The target is N-acetylglutamate synthase from Bacteroidota, possibly just one domain of it. The site is a set of strands and adjoining loops, mostly polar, and the binder is an antibody Fv.

Target sequence: MNKLDFNNKTFSLITNSKNGEVDTETVFEYSQKGNLVTAEYHGGNIRYGKIISVLKSNELHMRYQCITTDDELKAGKAIAEISLNEQGKIKLKLNWEWLGGNQTIGTSEYIEN

Starting heavy and light chains: VH: QVQLQESGPGLVKPSETLSLTCTVSGSSVSDGATHWVRQPPGKGLEGLGVILPLDVTRYNSALMSRVTISKDNSKSQVSLKMSSLTAADTAVYYCARRNGYSPEYVWGQGTTVTVSS VL: DIQMTQSPSSLSASLGDRVTISCSASQGIGDYLNWYQQKPDGTVKLLIYYADNLASGVPSRFSGSGSGTDYTLTISSLQPEDIATYYCQQRARLPWTFGGGTKLEIK

The predicted pose of the binder on its target:
């Protein structure tokens, strides 16, 4: 059983290179159908968020959007590198960018709960 | 406005299990994180753990074998259970959450638990 | 778990004095740093969030600064009601961890 499966899995932030709208109180619920990998998220400064991504090799190529608790609409993109930890849990290492006026970039890591 | 109220037994015997409840008003328990923190007499604050949306939990690594945090959405309650109590578990126990959409945290008044035979 | 080291553990100062309290984290916390005031009755109140943002209803004599691993709480002019114990707290990784506290007394 070597095939990745994101269905019915939740993820939480481990680290983030910048203070942002996603923090350790934000929870991501993932789904998968073939190479389509999606998520919904909320918690912390995120009122509601969605991710749409495509699985290519060992990466998720993501577009994401959210509404913050201050009612700001934001969107971004990321490439997530997929690995497994010692317990076989999925780990995601993101190179992300918020889109729009000020291009804010950074990195973050997420772990399967 | 979010308000939090801790409740529990006050006095508990060693080796028993502590059960505490945090009643949340002014926000949904399912939409955010609820933290538990304690303070032994004359000592500092110690984070015990947290329950996040979708029942995701994180616990203090020194206590994780004895601590369980859960929620009951219909009663607007978050519960803390701690097994195998000793005198070292005597403390004031607090819950804390964000205040609505604010990045600020609201704390309850705390409930005192004494572990004594 | 991230360790938080706070200094001094106690402090005695005169009314009107400028007071500083230091907090150091065992690893970078990306400004996910809160300061709390605990009054003698046990009431816990948020003073500063996100390292340098003043919480609602907190007097402007309180301020926070720092980045990375090193953070400071400042009271620009000490008032009688500032008798309390002060704690720093990180929320960069769960669960929360706190500094050991600084007990502030007024001479």
């Amino acid at each position: 059983m070597n095939k990745l499966d994101f269905n019915n899995k939740t993820f939480s932030l481990i680290t983030n290179s910048k203070n942002g709208e996603v923090d350790t109180e934000t929870v991501f619920e993932y789904s998968q159908k073939g190479n389509l990998v999606t998520a919904e998220y909320h918690g912390g400064n995120i009122r509601y968020g969605k991710i749409i991504s495509v699985l290519k090799s060992n990466e998720l190529h993501m577009r994401y959007q959210c509404i913050t608790t201050d009612d700001e609409l934001k969107a971004g993109k990321a490439i997530a590198e997929i690995s497994l930890n010692e317990q076989g849990k999925i780990k995601l290492k993101l190179n992300w960018e918020w889109l729009g006026g000020n291009q804010t970039i950074g990195t973050s890591e997420y772990i399967e709960n | 406005q979010v308000q939090l109220q801790e409740s529990g037994p006050g006095l508990v015997k060693p080796s028993e299990t502590l059960s505490l409840t945090c009643t949340v008003s002014g926000s949904s328990v399912s939409d955010g994180a609820t933290h538990w923190v304690r303070q032994p007499p004359g000592k500092g604050l110690e984070g015990l753990g947290v329950i996040l949306p979708l029942d995701v939990t994180r616990y203090n690594s020194a206590l994780m074998s004895r601590v369980t945090i859960s929620k009951d959405n219909s009663k607007s309650q978050v519960s803390l259970k701690m097994s195998s109590l000793t005198a070292a578990d005597t403390a004031v126990y607090y819950c804390a959450r964000r205040n609505g959409y604010s990045p600020e945290y609201v704390w309850g008044q705390g409930t005192t638990v004494t572990v004594s035979s | 778990d991230i360790q938080m080291t706070q200094s001094p553990s106690s402090l005695s100062a005169s009314l009107g004095d400028r007071v500083t309290i230091s907090c150091s984290a065992s690893q970078g916390i990306g400004d996910y740093l809160n300061w709390y005031q605990q009054k003698p009755d046990g009431t816990v109140k948020l003073l500063i969030y996100y390292a340098d943002n003043l919480a609602s209803g907190v007097p402007s004599r309180f301020s926070g600064s720092g980045s990375g691993t090193d953070y400071t709480l400042t009271i620009s002019s000490l008032q009688p009601e500032d008798i309390a114990t002060y704690y720093c707290q990180q929320r960069a990784r769960l669960p929360w961890t706190f500094g050991g506290g600084t007990k502030l007394e007024i001479k």

Every structure and outcome here is computed, with no measured affinity behind it. Numbering is sequential along each chain. Antibody residues are marked heavy or light, and the rest are the target's. Each candidate is built on, and compared with, the baseline: the best design so far.

What does heavy L52->F + heavy Y101->K do, when the CDR-H2 leucine rests against E25 and V27, and the CDR-H3 tyrosine against R47 and T69?

Prediction: It ranks far lower. No reliable pose emerges, so the contacts cannot tell us which edit is responsible.

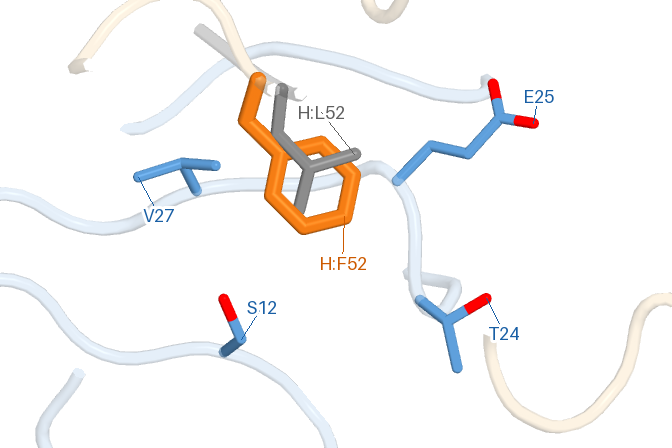
Heavy L52->F overlaid on the baseline pose near E25 and V27, with the old side chain gray, the new orange and target residues blue. Throughout, dashed lines are the polar contacts of just the one model drawn; some don't hold up in repeat predictions, and the text doesn't count them.

How about heavy L52->D + light Y32->A, replacing that leucine and a CDR-L1 tyrosine that grazes N16, G20, V22 and D23?

Prediction: The pair is expected to hurt badly. The pose is uncertain, but a carboxylate beside acidic E25 plausibly brings repulsion.

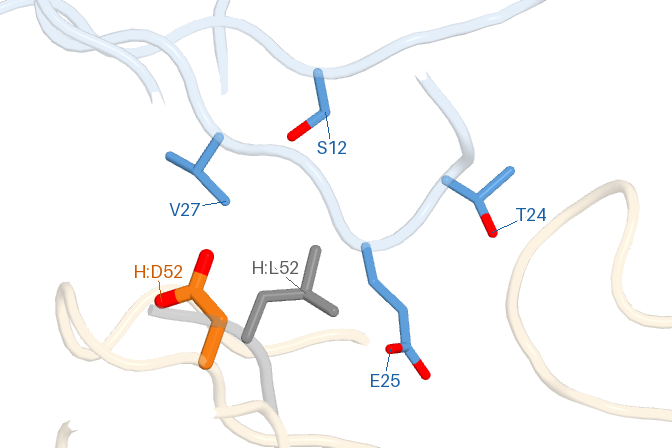
Heavy L52->D near T24, E25 and V27.

What of heavy L54->S + heavy V56->I in CDR-H2, where both old residues contact V27, the leucine also reaching E29 and the valine N113?

Prediction: This is a much poorer predicted binder, with no dependable pose. Disturbed nonpolar cover over V27 is one possible cause.

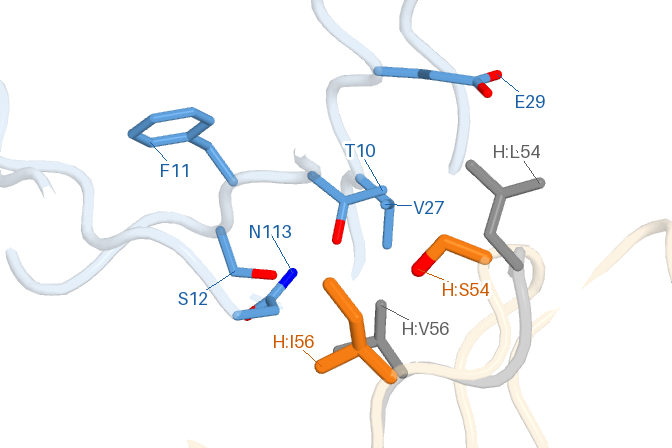
Heavy L54->S + heavy V56->I overlaid on the baseline pose near V27, E29 and N113.

And heavy L52->Y alone, at the leucine lying against E25 and V27?

Prediction: It is expected to reduce affinity sharply. The complex cannot be placed confidently, though the single edit suggests that tyrosine is too bulky here.

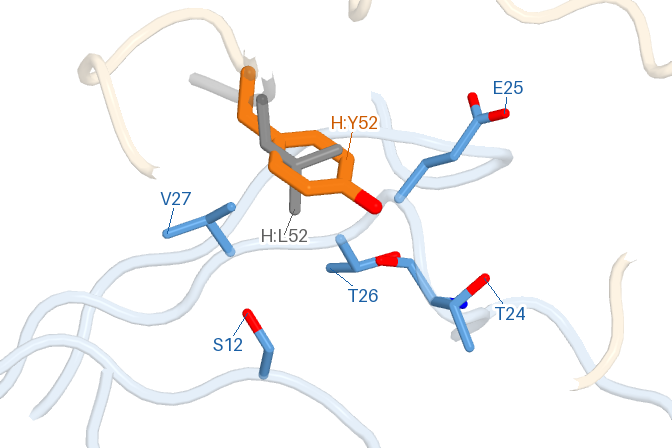
Heavy L52->Y overlaid on the baseline pose near E25, T26 and V27.

What happens with heavy L52->F + light R93->L, changing the same leucine and a CDR-L3 arginine that brushes I14 and T24?

Prediction: The candidate ranks lower. Phenylalanine still meets E25 and V27, and the new leucine skims I111. Contacts appear elsewhere, but heavy P53 loses V27 and heavy L54 loses E29, so the ring may displace its neighbours.

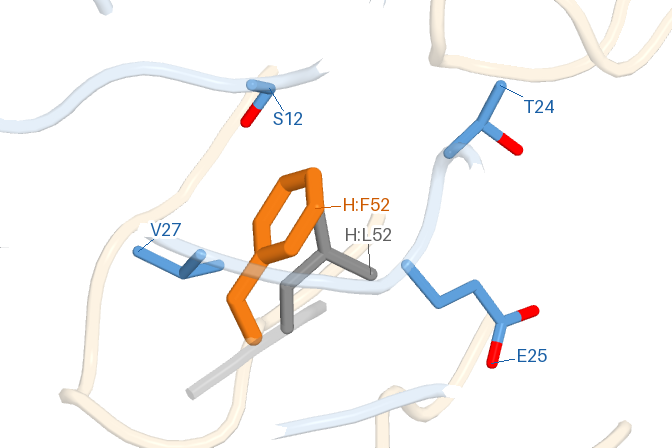
Heavy L52->F near S12, T24, E25 and V27.

How does heavy D31->E fare, lengthening a CDR-H1 aspartate that only just reaches H42 and G43?

Prediction: Its rank is about the same. Glutamate finds no lasting contact, suggesting that this acid contributes little.

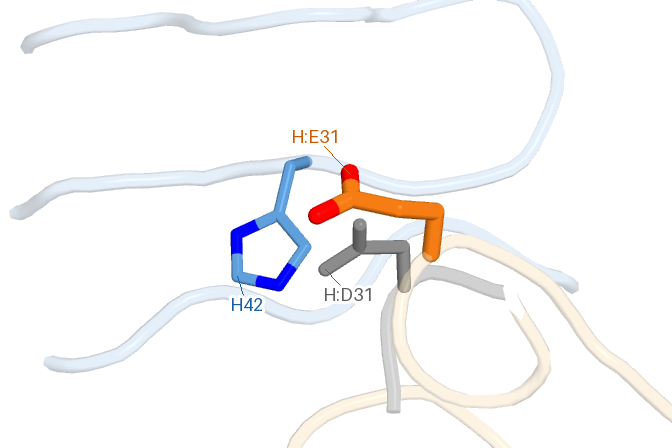
Heavy D31->E near H42.

What about light R93->Q + light L94->F, where the arginine grazes I14 and T24 and the leucine leans on T24?

Prediction: The pair is expected to help, and becomes the baseline. Both new residues touch the target only lightly. Heavy R58 and heavy R98 gain hydrogen bonds to the backbones of L13 and G44 respectively, while some other contacts disappear. The benefit may be indirect, and neither edit can claim it alone.

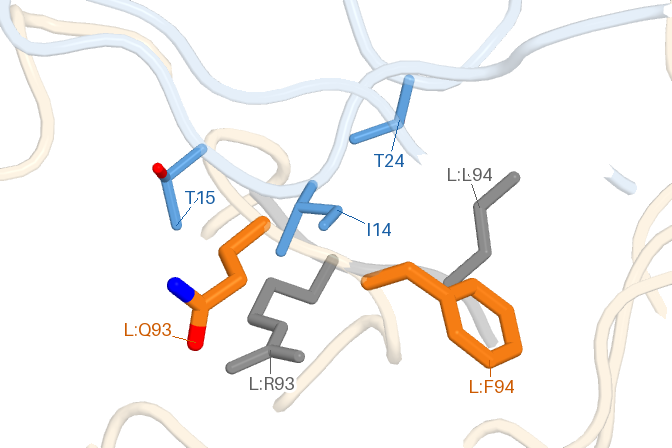
Light R93->Q + light L94->F near I14, T15 and T24.

What follows from heavy P53->A, at a CDR-H2 proline sitting against H42?

Prediction: Modelled binding is essentially unchanged. Alanine keeps the H42 contact, so a small nonpolar group seems sufficient. The baseline retains proline.

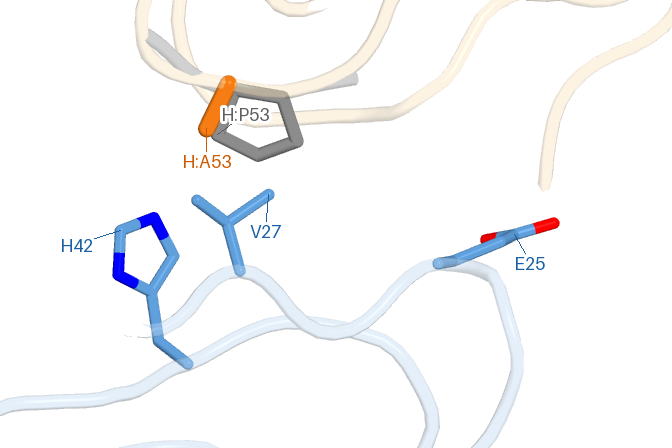
Heavy P53->A near E25, V27 and H42.

What does heavy G32->N do to a CDR-H1 position with no stable target contact?

Prediction: It is predicted to boost binding, and is carried forward. Asparagine lies against G43 and hydrogen-bonds to the G44 backbone. Glycines leave their backbone accessible, which probably suits an amide. Heavy P53 and heavy L54 also gain contact with V27, although some hydrogen bonds elsewhere go.

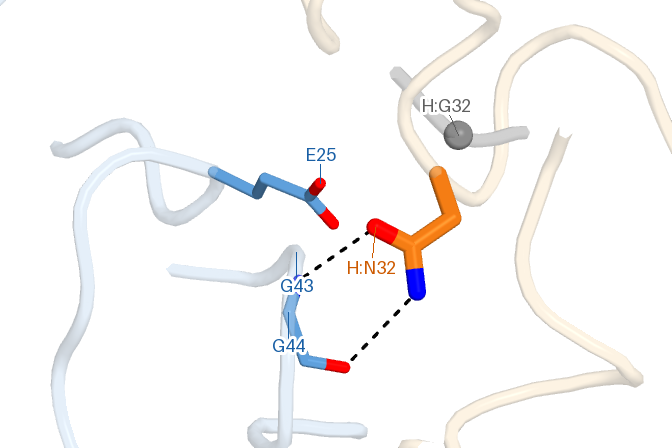
Heavy G32->N near E25, G43 and G44.

How about heavy N32->L + heavy V56->L, replacing the amide at G43 and G44 and the valine against V27 and N113?

Prediction: These edits are predicted to diminish binding. Heavy L56 keeps both partners, but heavy L32 holds none. Leucine's side chain cannot hydrogen-bond, making the lost G44 bond a likely cause.

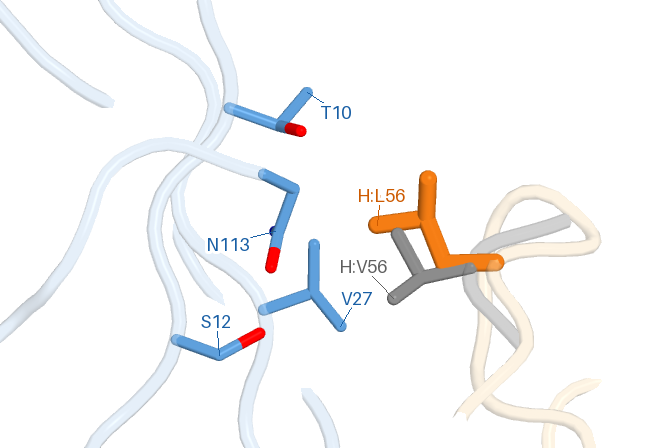
Heavy V56->L near T10, S12, V27 and N113.

What of heavy N32->Q + light Y32->R, changing the asparagine bonded to G44 and the tyrosine skimming G20, V22 and D23?

Prediction: This is expected to enhance affinity, and both edits enter the baseline. Glutamine preserves the G44 bond. Arginine rests on K18 and hydrogen-bonds to the backbones of N16, S17, K18 and G20, while heavy R58 regains L13. Arginine's several donors plausibly suit a loop of carbonyls, though neither edit is tested alone.

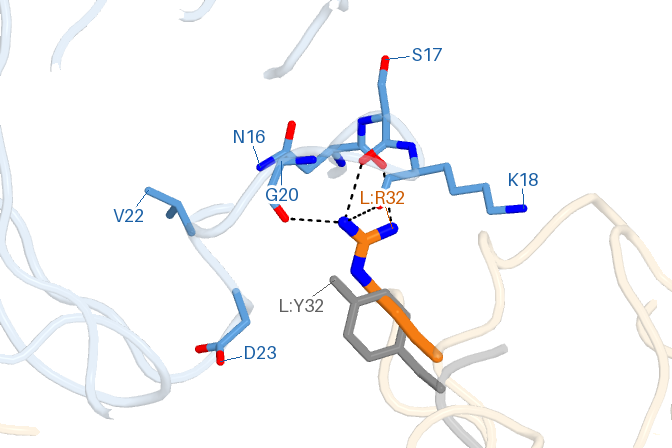
Light Y32->R near N16, S17, K18 and G20.

Where does heavy L54->N + light Y50->T land, given that the leucine contacts E29 and the CDR-L2 tyrosine has no regular partner?

Prediction: It is a poorer predicted binder. Asparagine meets V27, heavy V56 loses it, and threonine stays unengaged. A polar group may be a weak substitute for nonpolar cover there.

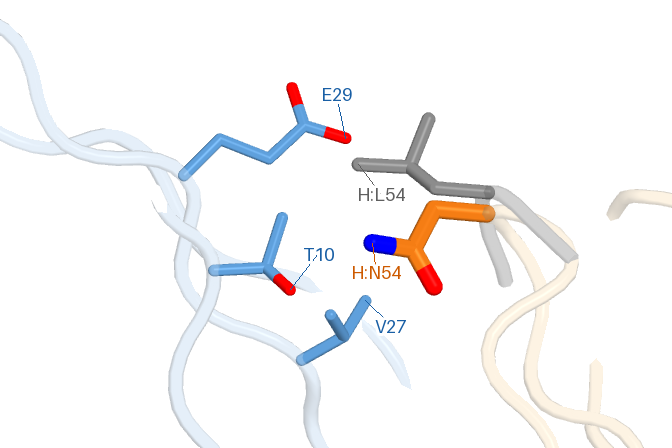
Heavy L54->N near T10, V27 and E29.

What about light W96->F, at a CDR-L3 tryptophan in faint contact with E25?

Prediction: It ranks far lower. Phenylalanine settles against T24, light R91 switches its salt bridge from D23 to E25, and heavy R58 loses S12 and L13. The larger ring may support the surrounding interface despite making little contact itself.

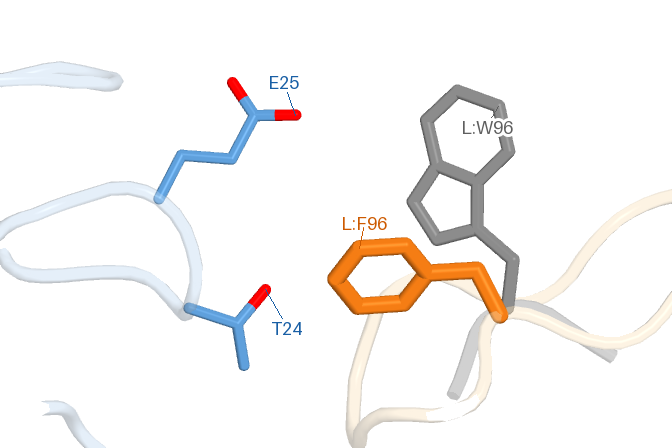
Light W96->F near T24 and E25.

How does light G30->E + light Y50->G compare, when the CDR-L1 glycine grazes K18 and the tyrosine has no persistent contact?

Prediction: It ranks about level and is not kept. Glutamate contacts K18, but light D31 loses its salt bridge to that lysine and light R32 also lets go of it. The target seems merely to exchange partners.

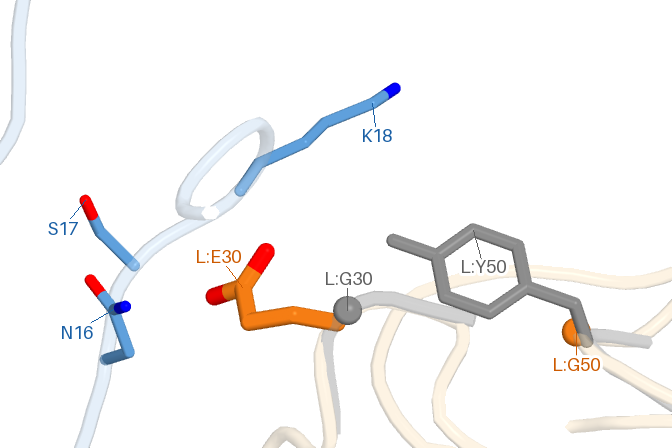
Light G30->E + light Y50->G with N16, S17 and K18.

What comes of heavy R58->Q + heavy Y105->W, where the CDR-H2 arginine holds S12 and the L13 backbone, and the CDR-H3 tyrosine hydrogen-bonds to E25?

Prediction: The pair is expected to hurt greatly. Both replacements make only glancing contacts, and light R91 loses D23. Light W96 gains contacts with T24 and E25, apparently too little to replace arginine's reach and tyrosine's hydroxyl.

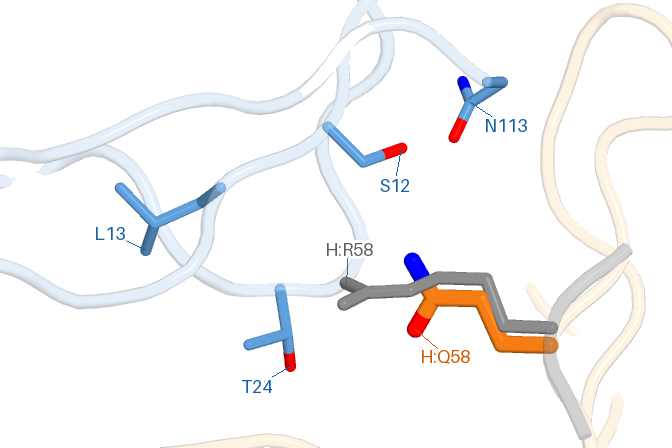
Heavy R58->Q near S12, L13 and N113.

And light G30->D alone, at the glycine brushing K18?

Prediction: Expected affinity hardly moves, and the baseline stands. Aspartate contacts K18 and bonds to its backbone, while light D31 and light R32 release it. Gain and loss probably cancel.

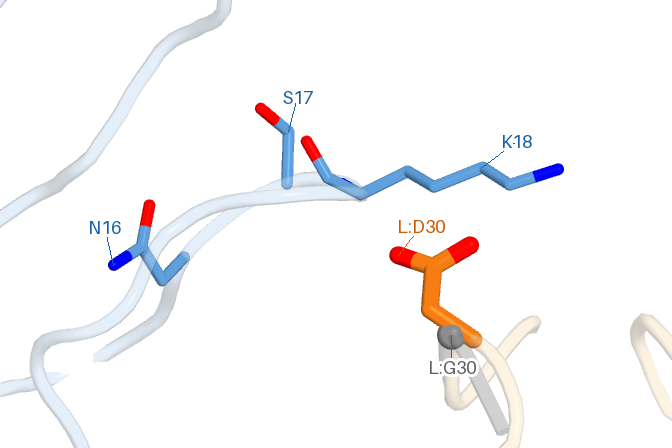
Light G30->D near N16, S17 and K18.

What does heavy Y105->K + light R32->T do, replacing the tyrosine bonded to E25 and the arginine bonded to the loop from N16 to G20?

Prediction: It is predicted to diminish binding severely. Lysine forms a salt bridge with E25, but threonine has no stable contact, light R91 moves from D23 to E25, and heavy R58 loses S12 and L13. New charge pairs apparently cannot offset those losses.

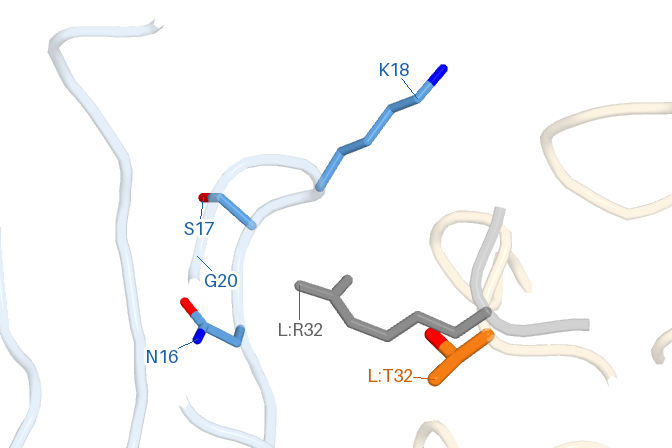
Light R32->T near N16, S17, K18 and G20.

The best design overall carries heavy G32->Q + light Y32->R + light R93->Q + light L94->F. It is a far better predicted binder than the start, with a confidently modelled interface.

Final sequences: VH: QVQLQESGPGLVKPSETLSLTCTVSGSSVSDQATHWVRQPPGKGLEGLGVILPLDVTRYNSALMSRVTISKDNSKSQVSLKMSSLTAADTAVYYCARRNGYSPEYVWGQGTTVTVSS VL: DIQMTQSPSSLSASLGDRVTISCSASQGIGDRLNWYQQKPDGTVKLLIYYADNLASGVPSRFSGSGSGTDYTLTISSLQPEDIATYYCQQRAQFPWTFGGGTKLEIK

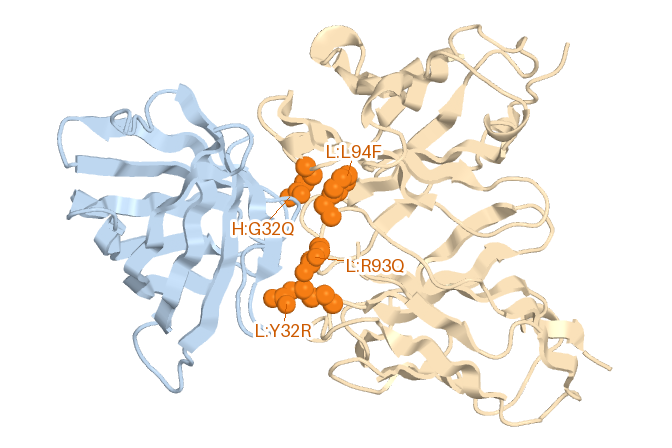
The whole final complex, with the target pale blue, the binder pale orange and side chains that differ from the start as orange spheres.

So what does this target want? At its acidic centre, the predictions favor positive charges and hydrogen-bond donors: heavy R98 at D23 and E25, light R91 at D23, and heavy H35 and heavy Y105 at E25. Around that centre, they favor side chains that reach backbone: an amide at heavy 32 for G44, arginine at light 32 for the loop from N16 to G20, and heavy R58 for L13. Light Q93 and light F94 are favored as a pair.

Nonpolar cover near V27 and E29 comes from heavy L52, heavy L54 and heavy V56, while heavy Y101 lies against R47 and T69. The predictions argue against aromatic or acidic residues at heavy 52, polar ones at heavy 54, replacing heavy Y105 and shrinking light W96, though much of that evidence comes from paired edits. With light D31 already serving K18, a second acid beside it brings no expected gain.